User: A tryptophan stands out on the helical face that this site presents, with leucines, valines and phenylalanines further along. The target is a phosphoserine phosphatase from Bacillota, and the binder is a 66-residue minibinder.

Target sequence: MNVFDFDNTIYDGETLIDFALHYVKTDPKIWKYVPKLLVICFKDAFHLFTVEEAIEAYASFLEGYFIHIKTLDEDVVKFWDKNEKKIKPWYNEVRRDDDIVVSGSTDFLLDEIMKRIGIKNYVGSSIDKKTGKFKRLCFLENKVKIFNELYPGAHIDNFYTDSMNDKAMMDISDHVFLVNGNKIEQIK

Starting binder: MKKELFERFQKAIEMLEGIDEYMKKVMALGRPPTEEEVKEMEEMIRRFFEAIDNLKKKIREAEKEQ

How do they fit together?

Reply: Every structure and binding change here is a computational prediction, not an observation. The binder lays two helices across the site. Its M23, V26, M27, M41 and loop residue P33 surround that tryptophan, target W31. Binder L16, I19, I45, F48 and F49 gather around target L38, while binder F9, I13, I52, L55 and I59 cover the patch formed by target F42 and F46.

User: How is the thermodynamic favourability of binding affected by A12->I?

Reply: It is predicted to go up. In the binder's first helix, A12 only grazes target F42, whereas isoleucine rests against the ring. The larger hydrophobic side chain probably fills a gap there. This candidate becomes the working design.

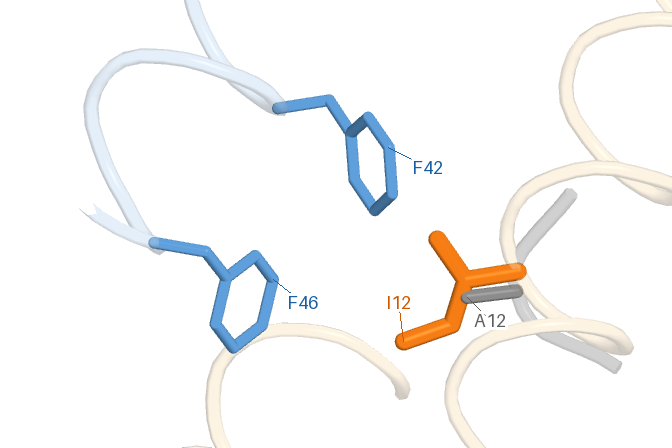
A12->I beside target F42 and F46, with the old side chain gray, the new one orange and target residues blue. Throughout, dashed lines are the polar contacts of just the one model drawn; the text follows the consensus of the predictions, so the two can differ.

User: What happens to binding of the target when the binder carries V38->L?

Reply: Predicted binding deteriorates sharply. Binder V38, in the second helix, sits against target V24 and K25, and with leucine no reliable bound arrangement emerges. Leucine branches further from the backbone, which may be the wrong shape for this space. Valine stays.

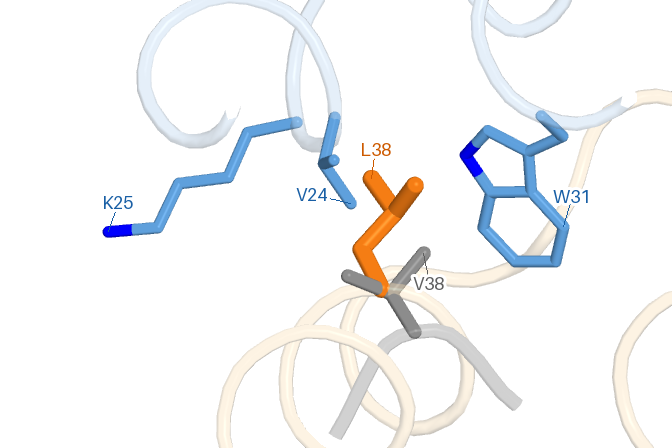
V38->L with target V24, K25 and W31.

User: True or false: the F48->Y candidate binds the target less tightly than the working design does.

Reply: False; predicted binding is roughly equal. Binder F48, in the second helix, touches target L38 and F42. Tyrosine keeps the L38 contact and hydrogen bonds to that residue's backbone, but loses F42. The gain and loss may cancel, and the working design keeps phenylalanine.

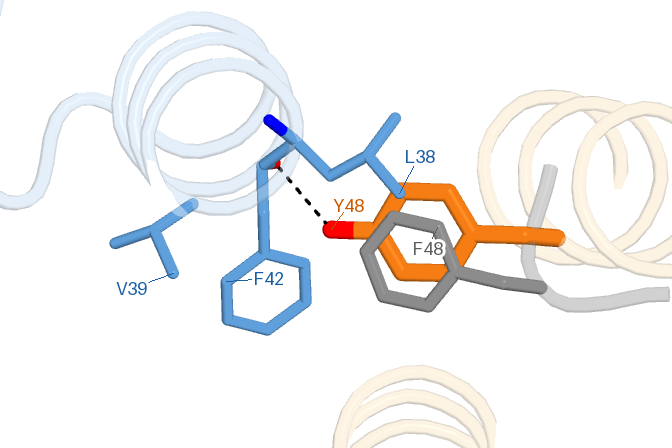
F48->Y with target L38, V39 and F42.

User: How do P32->I and F48->A together affect the favourability of binding?

Reply: It goes down steeply in the prediction. In the binder's loop, P32 brushes target P28, while isoleucine leans on target K25. Alanine at binder position 48 gives up target L38 and F42. Binder L16 also shifts from target L38 to F42, and binder P33 leaves target P28. Removing a central aromatic ring is a plausible cause, but neither mutation is tested alone. Both are dropped.

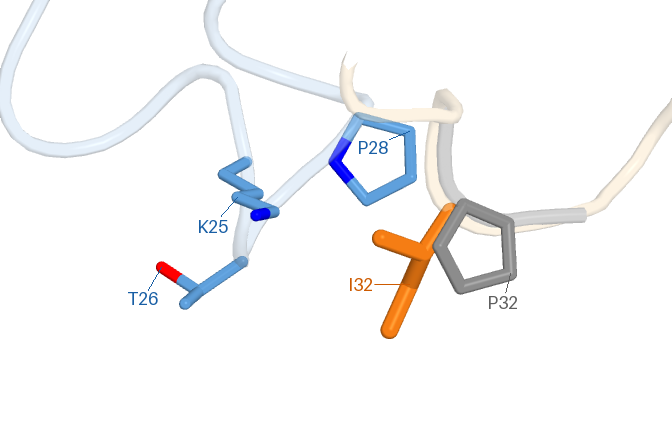
P32->I with target K25, T26 and P28, the old binder laid onto the new pose.

User: What happens to binding with I45->M?

Reply: It is expected to deteriorate greatly. Binder I45, in the second helix, contacts target L38, and methionine reaches target L21 and V34 as well. The contacts do not explain the loss, and they show that touching more of the target need not help. Isoleucine stays.

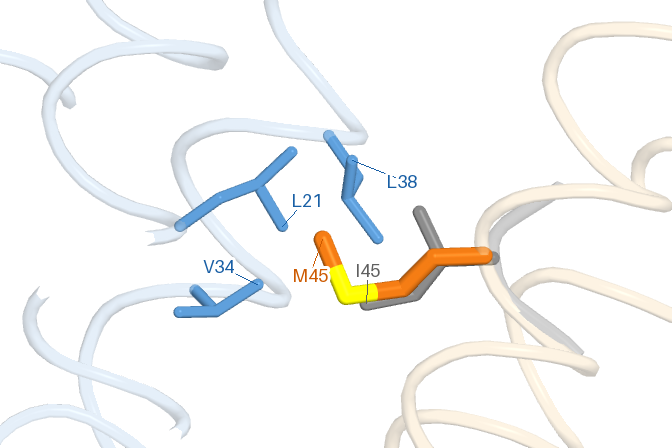
I45->M with target L21, V34 and L38.

User: True or false: E42->D makes the binder hold the target less tightly.

Reply: True, it is predicted to bind far less tightly. Binder E42, in the second helix, has no persistent target contact, yet the aspartate candidate cannot be placed with confidence. Aspartate is shorter and less favourable in helices, so the cost may lie in the binder's own structure. Glutamate is retained.

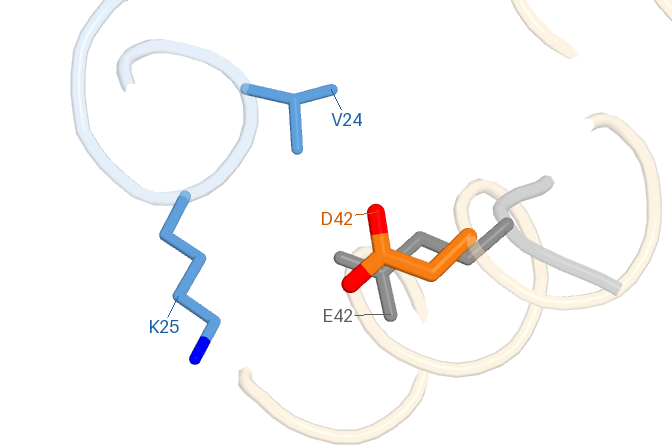
E42->D with target V24 and K25.

User: How is the favourability of binding affected by F49->A?

Reply: The computed favourability falls a long way. From the second helix, binder F49 nestles among target I17, L38 and C41. Alanine leaves no dependable complex, probably because a methyl group cannot cover that hydrophobic patch. Phenylalanine stays.

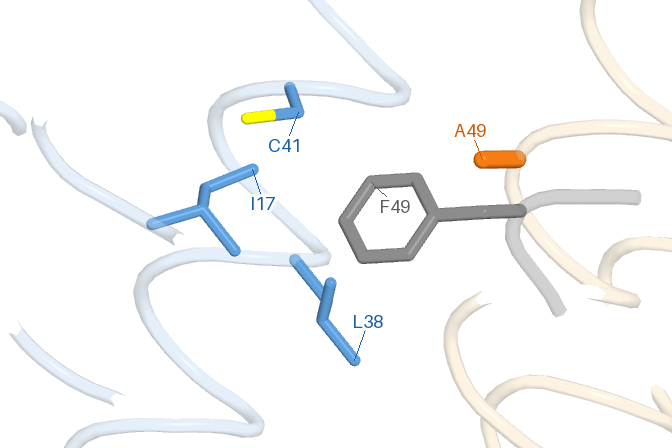
F49->A with target I17, L38 and C41.

User: What happens to binding when the binder carries P33->Q?

Reply: It probably deteriorates, according to the prediction. Proline and glutamine both meet target P28 and W31 from the binder's loop, so the partners alone give no reason. Proline's rigid ring may hold the turn in shape and suit the flat tryptophan better. The mutation is not kept.

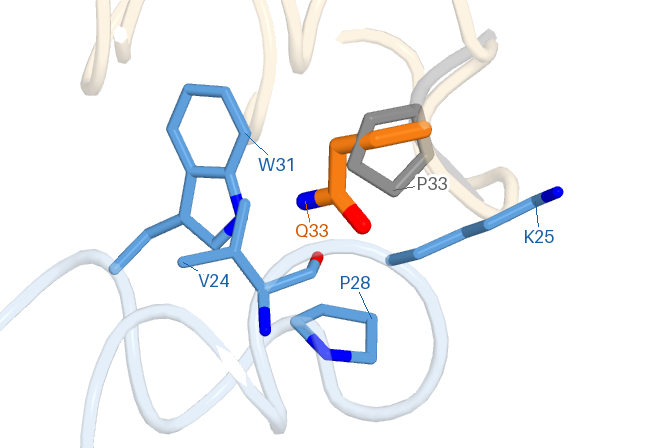
P33->Q with target V24, K25, P28 and W31, the old binder laid onto the new pose.

User: True or false: the M23->A candidate binds less tightly than the working design.

Reply: False; it is predicted to bind more tightly. Binder M23, in the first helix, spans target W31, V34 and P35, while alanine touches only W31. Elsewhere, binder L16 gains target F42, binder F49 gains target L21, and binder I45 moves from target L38 to V24. Binder M27 loses target W31, and binder M41 loses target V24. The smaller side chain may let the helices settle differently against the target. M23->A joins A12->I in the working design.

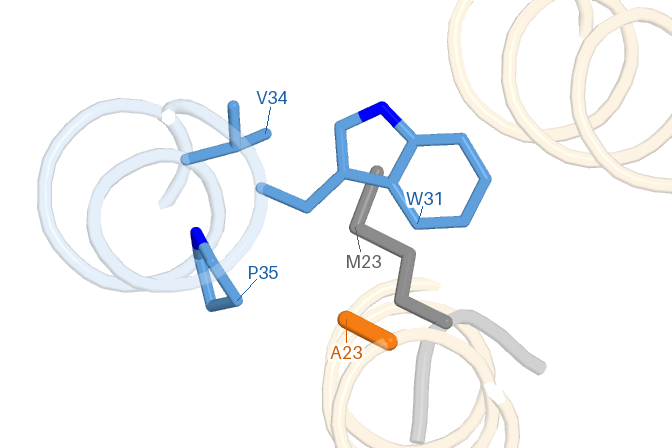
M23->A with target W31, V34 and P35.

User: How does P33->E affect the thermodynamic favourability of binding?

Reply: It is predicted to drop sharply. Unlike proline, glutamate keeps no lasting hold on target P28 or W31. Binder Y22 and M27 pick up target W31 and binder I45 regains target L38, but binder F9, L16 and V38 lose target L48, F42 and W31, respectively. Together with the glutamine result, this suggests that the loop needs proline's rigid, nonpolar ring. Proline stays.

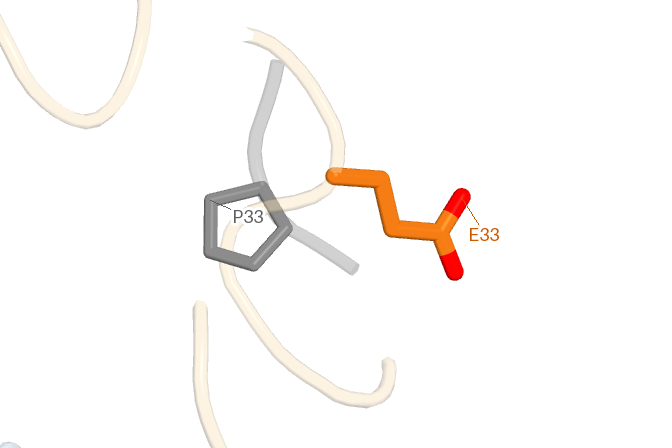
P33->E, with the old binder laid onto the new pose and no target residue near enough to draw.

User: What happens to binding with D53->A?

Reply: Modelled binding deteriorates. Neither side chain at this second-helix position steadily touches the target. Binder Y22 and M27 gain target W31, while binder E42 loses a contact it now has with target K25, and binder I45 loses target V24. These distant shifts offer no clear explanation. Aspartate is kept.

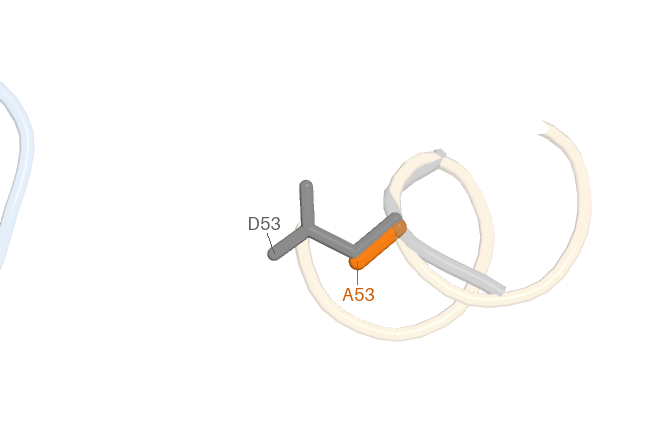
D53->A, with the old binder laid onto the new pose and no target residue within drawing range.

User: True or false: V38->I loosens binding relative to the working design.

Reply: False; computed binding is about level. Binder V38 now lies against target K25 and W31, and isoleucine does the same. Both branch right next to the backbone, which may be why isoleucine is tolerated where leucine, in an earlier working design, is not. Valine remains.

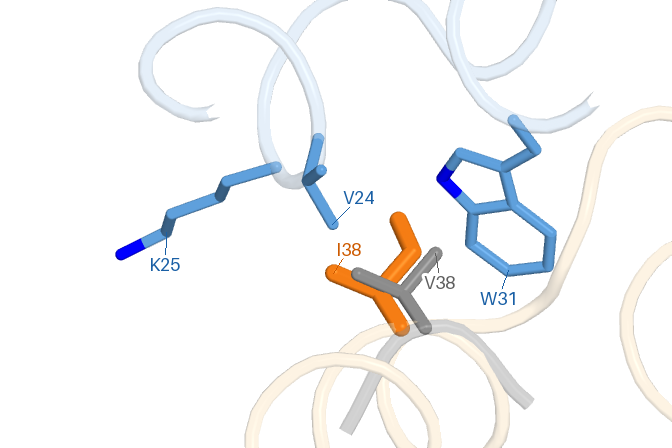
V38->I with target V24, K25 and W31.

User: How is the favourability of binding affected by I45->N combined with F48->L?

Reply: It is expected to go down greatly. In the working design, binder I45 meets target L21 and V24, and binder F48 meets target L38 and F42. The candidate has no trustworthy bound structure. A polar amide on a greasy surface and the loss of an aromatic ring could each hurt, and their effects cannot be separated. Neither is carried forward.

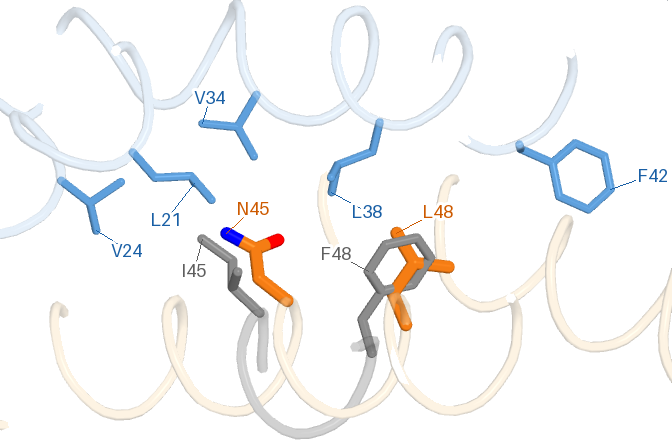
I45->N and F48->L with target L21, V24, V34, L38 and F42.

User: What happens to binding when the binder carries A23->L?

Reply: Predicted binding deteriorates badly. Leucine reaches beyond target W31 to V34 and P35, as methionine does, and much of the earlier arrangement returns. Binder M27, M41 and I45 regain target W31, V24 and L38, respectively, while binder L16, E42 and I45 lose target F42, K25 and V24. This supports the idea that bulk here props the binder in a poorer position. Alanine stays.

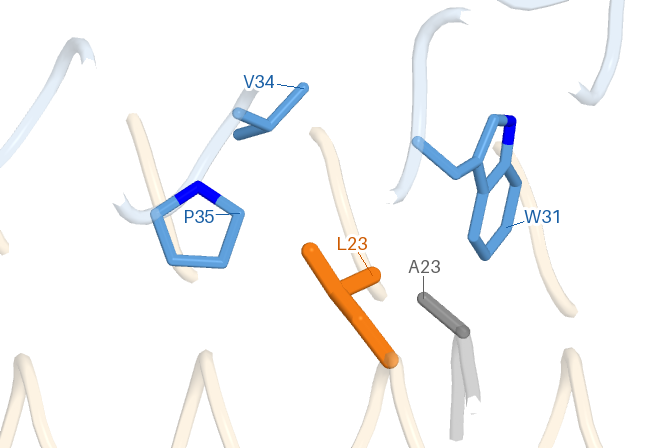
A23->L with target W31, V34 and P35.

User: True or false: the I12->L candidate binds less tightly than the working design.

Reply: True, its predicted binding is weaker. Leucine keeps isoleucine's contact with target F42 and adds target F46, while binder K56 slips from target F46 to A45. Isoleucine may fit against F42 without disturbing the packing around F46, and it is retained.

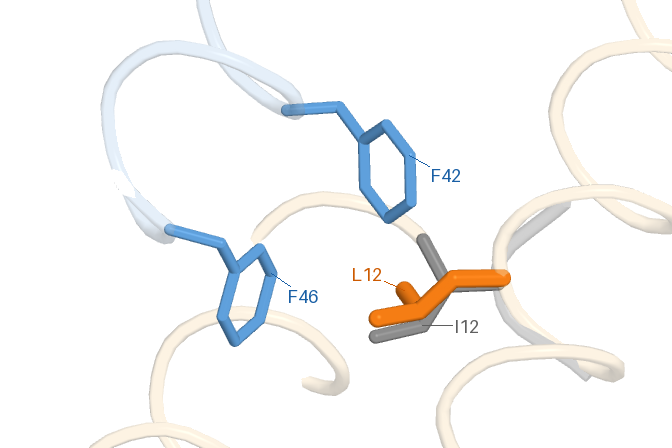
I12->L with target F42 and F46.

User: How do M41->L and K57->E together affect the thermodynamic favourability of binding?

Reply: It goes up in the prediction. Both lie in the binder's second helix. Leucine touches target W31 just as methionine does, and position 57 has no regular target contact before or after. Binder Y22 and M27 gain target W31, binder V38 moves from target W31 to V24, and binder E42 and I45 lose target K25 and V24, respectively. Repacking around the tryptophan or the altered surface charge could be responsible, so neither mutation can take the credit alone. Both enter the working design.

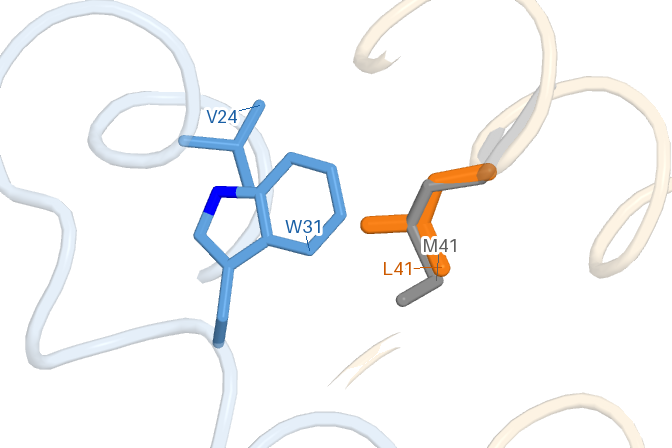
M41->L with target V24 and W31, the old binder laid onto the new pose.

User: Which design is best overall?

Reply: The one carrying A12->I, M23->A, M41->L and K57->E. It is predicted to bind far better than the starting binder, and its interface is modelled with confidence.

Final binder: MKKELFERFQKIIEMLEGIDEYAKKVMALGRPPTEEEVKELEEMIRRFFEAIDNLKEKIREAEKEQ

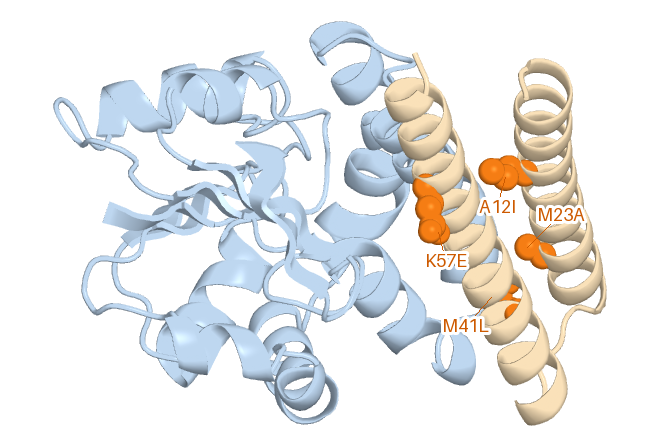
The whole final complex, with the target pale blue, the binder pale orange and side chains that differ from the start as orange spheres.

User: What does this target want from a binder?

Reply: The predictions favour a long hydrophobic face with closely matched side-chain shapes. Around target W31, they favour a rigid proline at binder position 33 and a small alanine at 23, with binder Y22, V26, M27 and L41 completing the enclosure. Binder position 38, beside target K25, suits valine or isoleucine.

In the middle, target L38 and F42 call for substantial nonpolar partners: isoleucine at binder positions 12 and 45, phenylalanine at 49, and phenylalanine or tyrosine at 48, supported by binder L16. Further along, binder I52, L55 and I59 cover target F46. Binder K56 and R60 form salt bridges with target D162 and E185, respectively, though no candidate tests their value.

The predictions disfavour bulk at binder position 23, polar replacements for P33, leucine at 12 or 38, methionine at 45 and removal of the ring at 49. They also warn against treating residues with little target contact as free to change, since both E42->D and D53->A weaken modelled binding. On this surface, how well a side chain fits appears to matter more than how many target residues it reaches.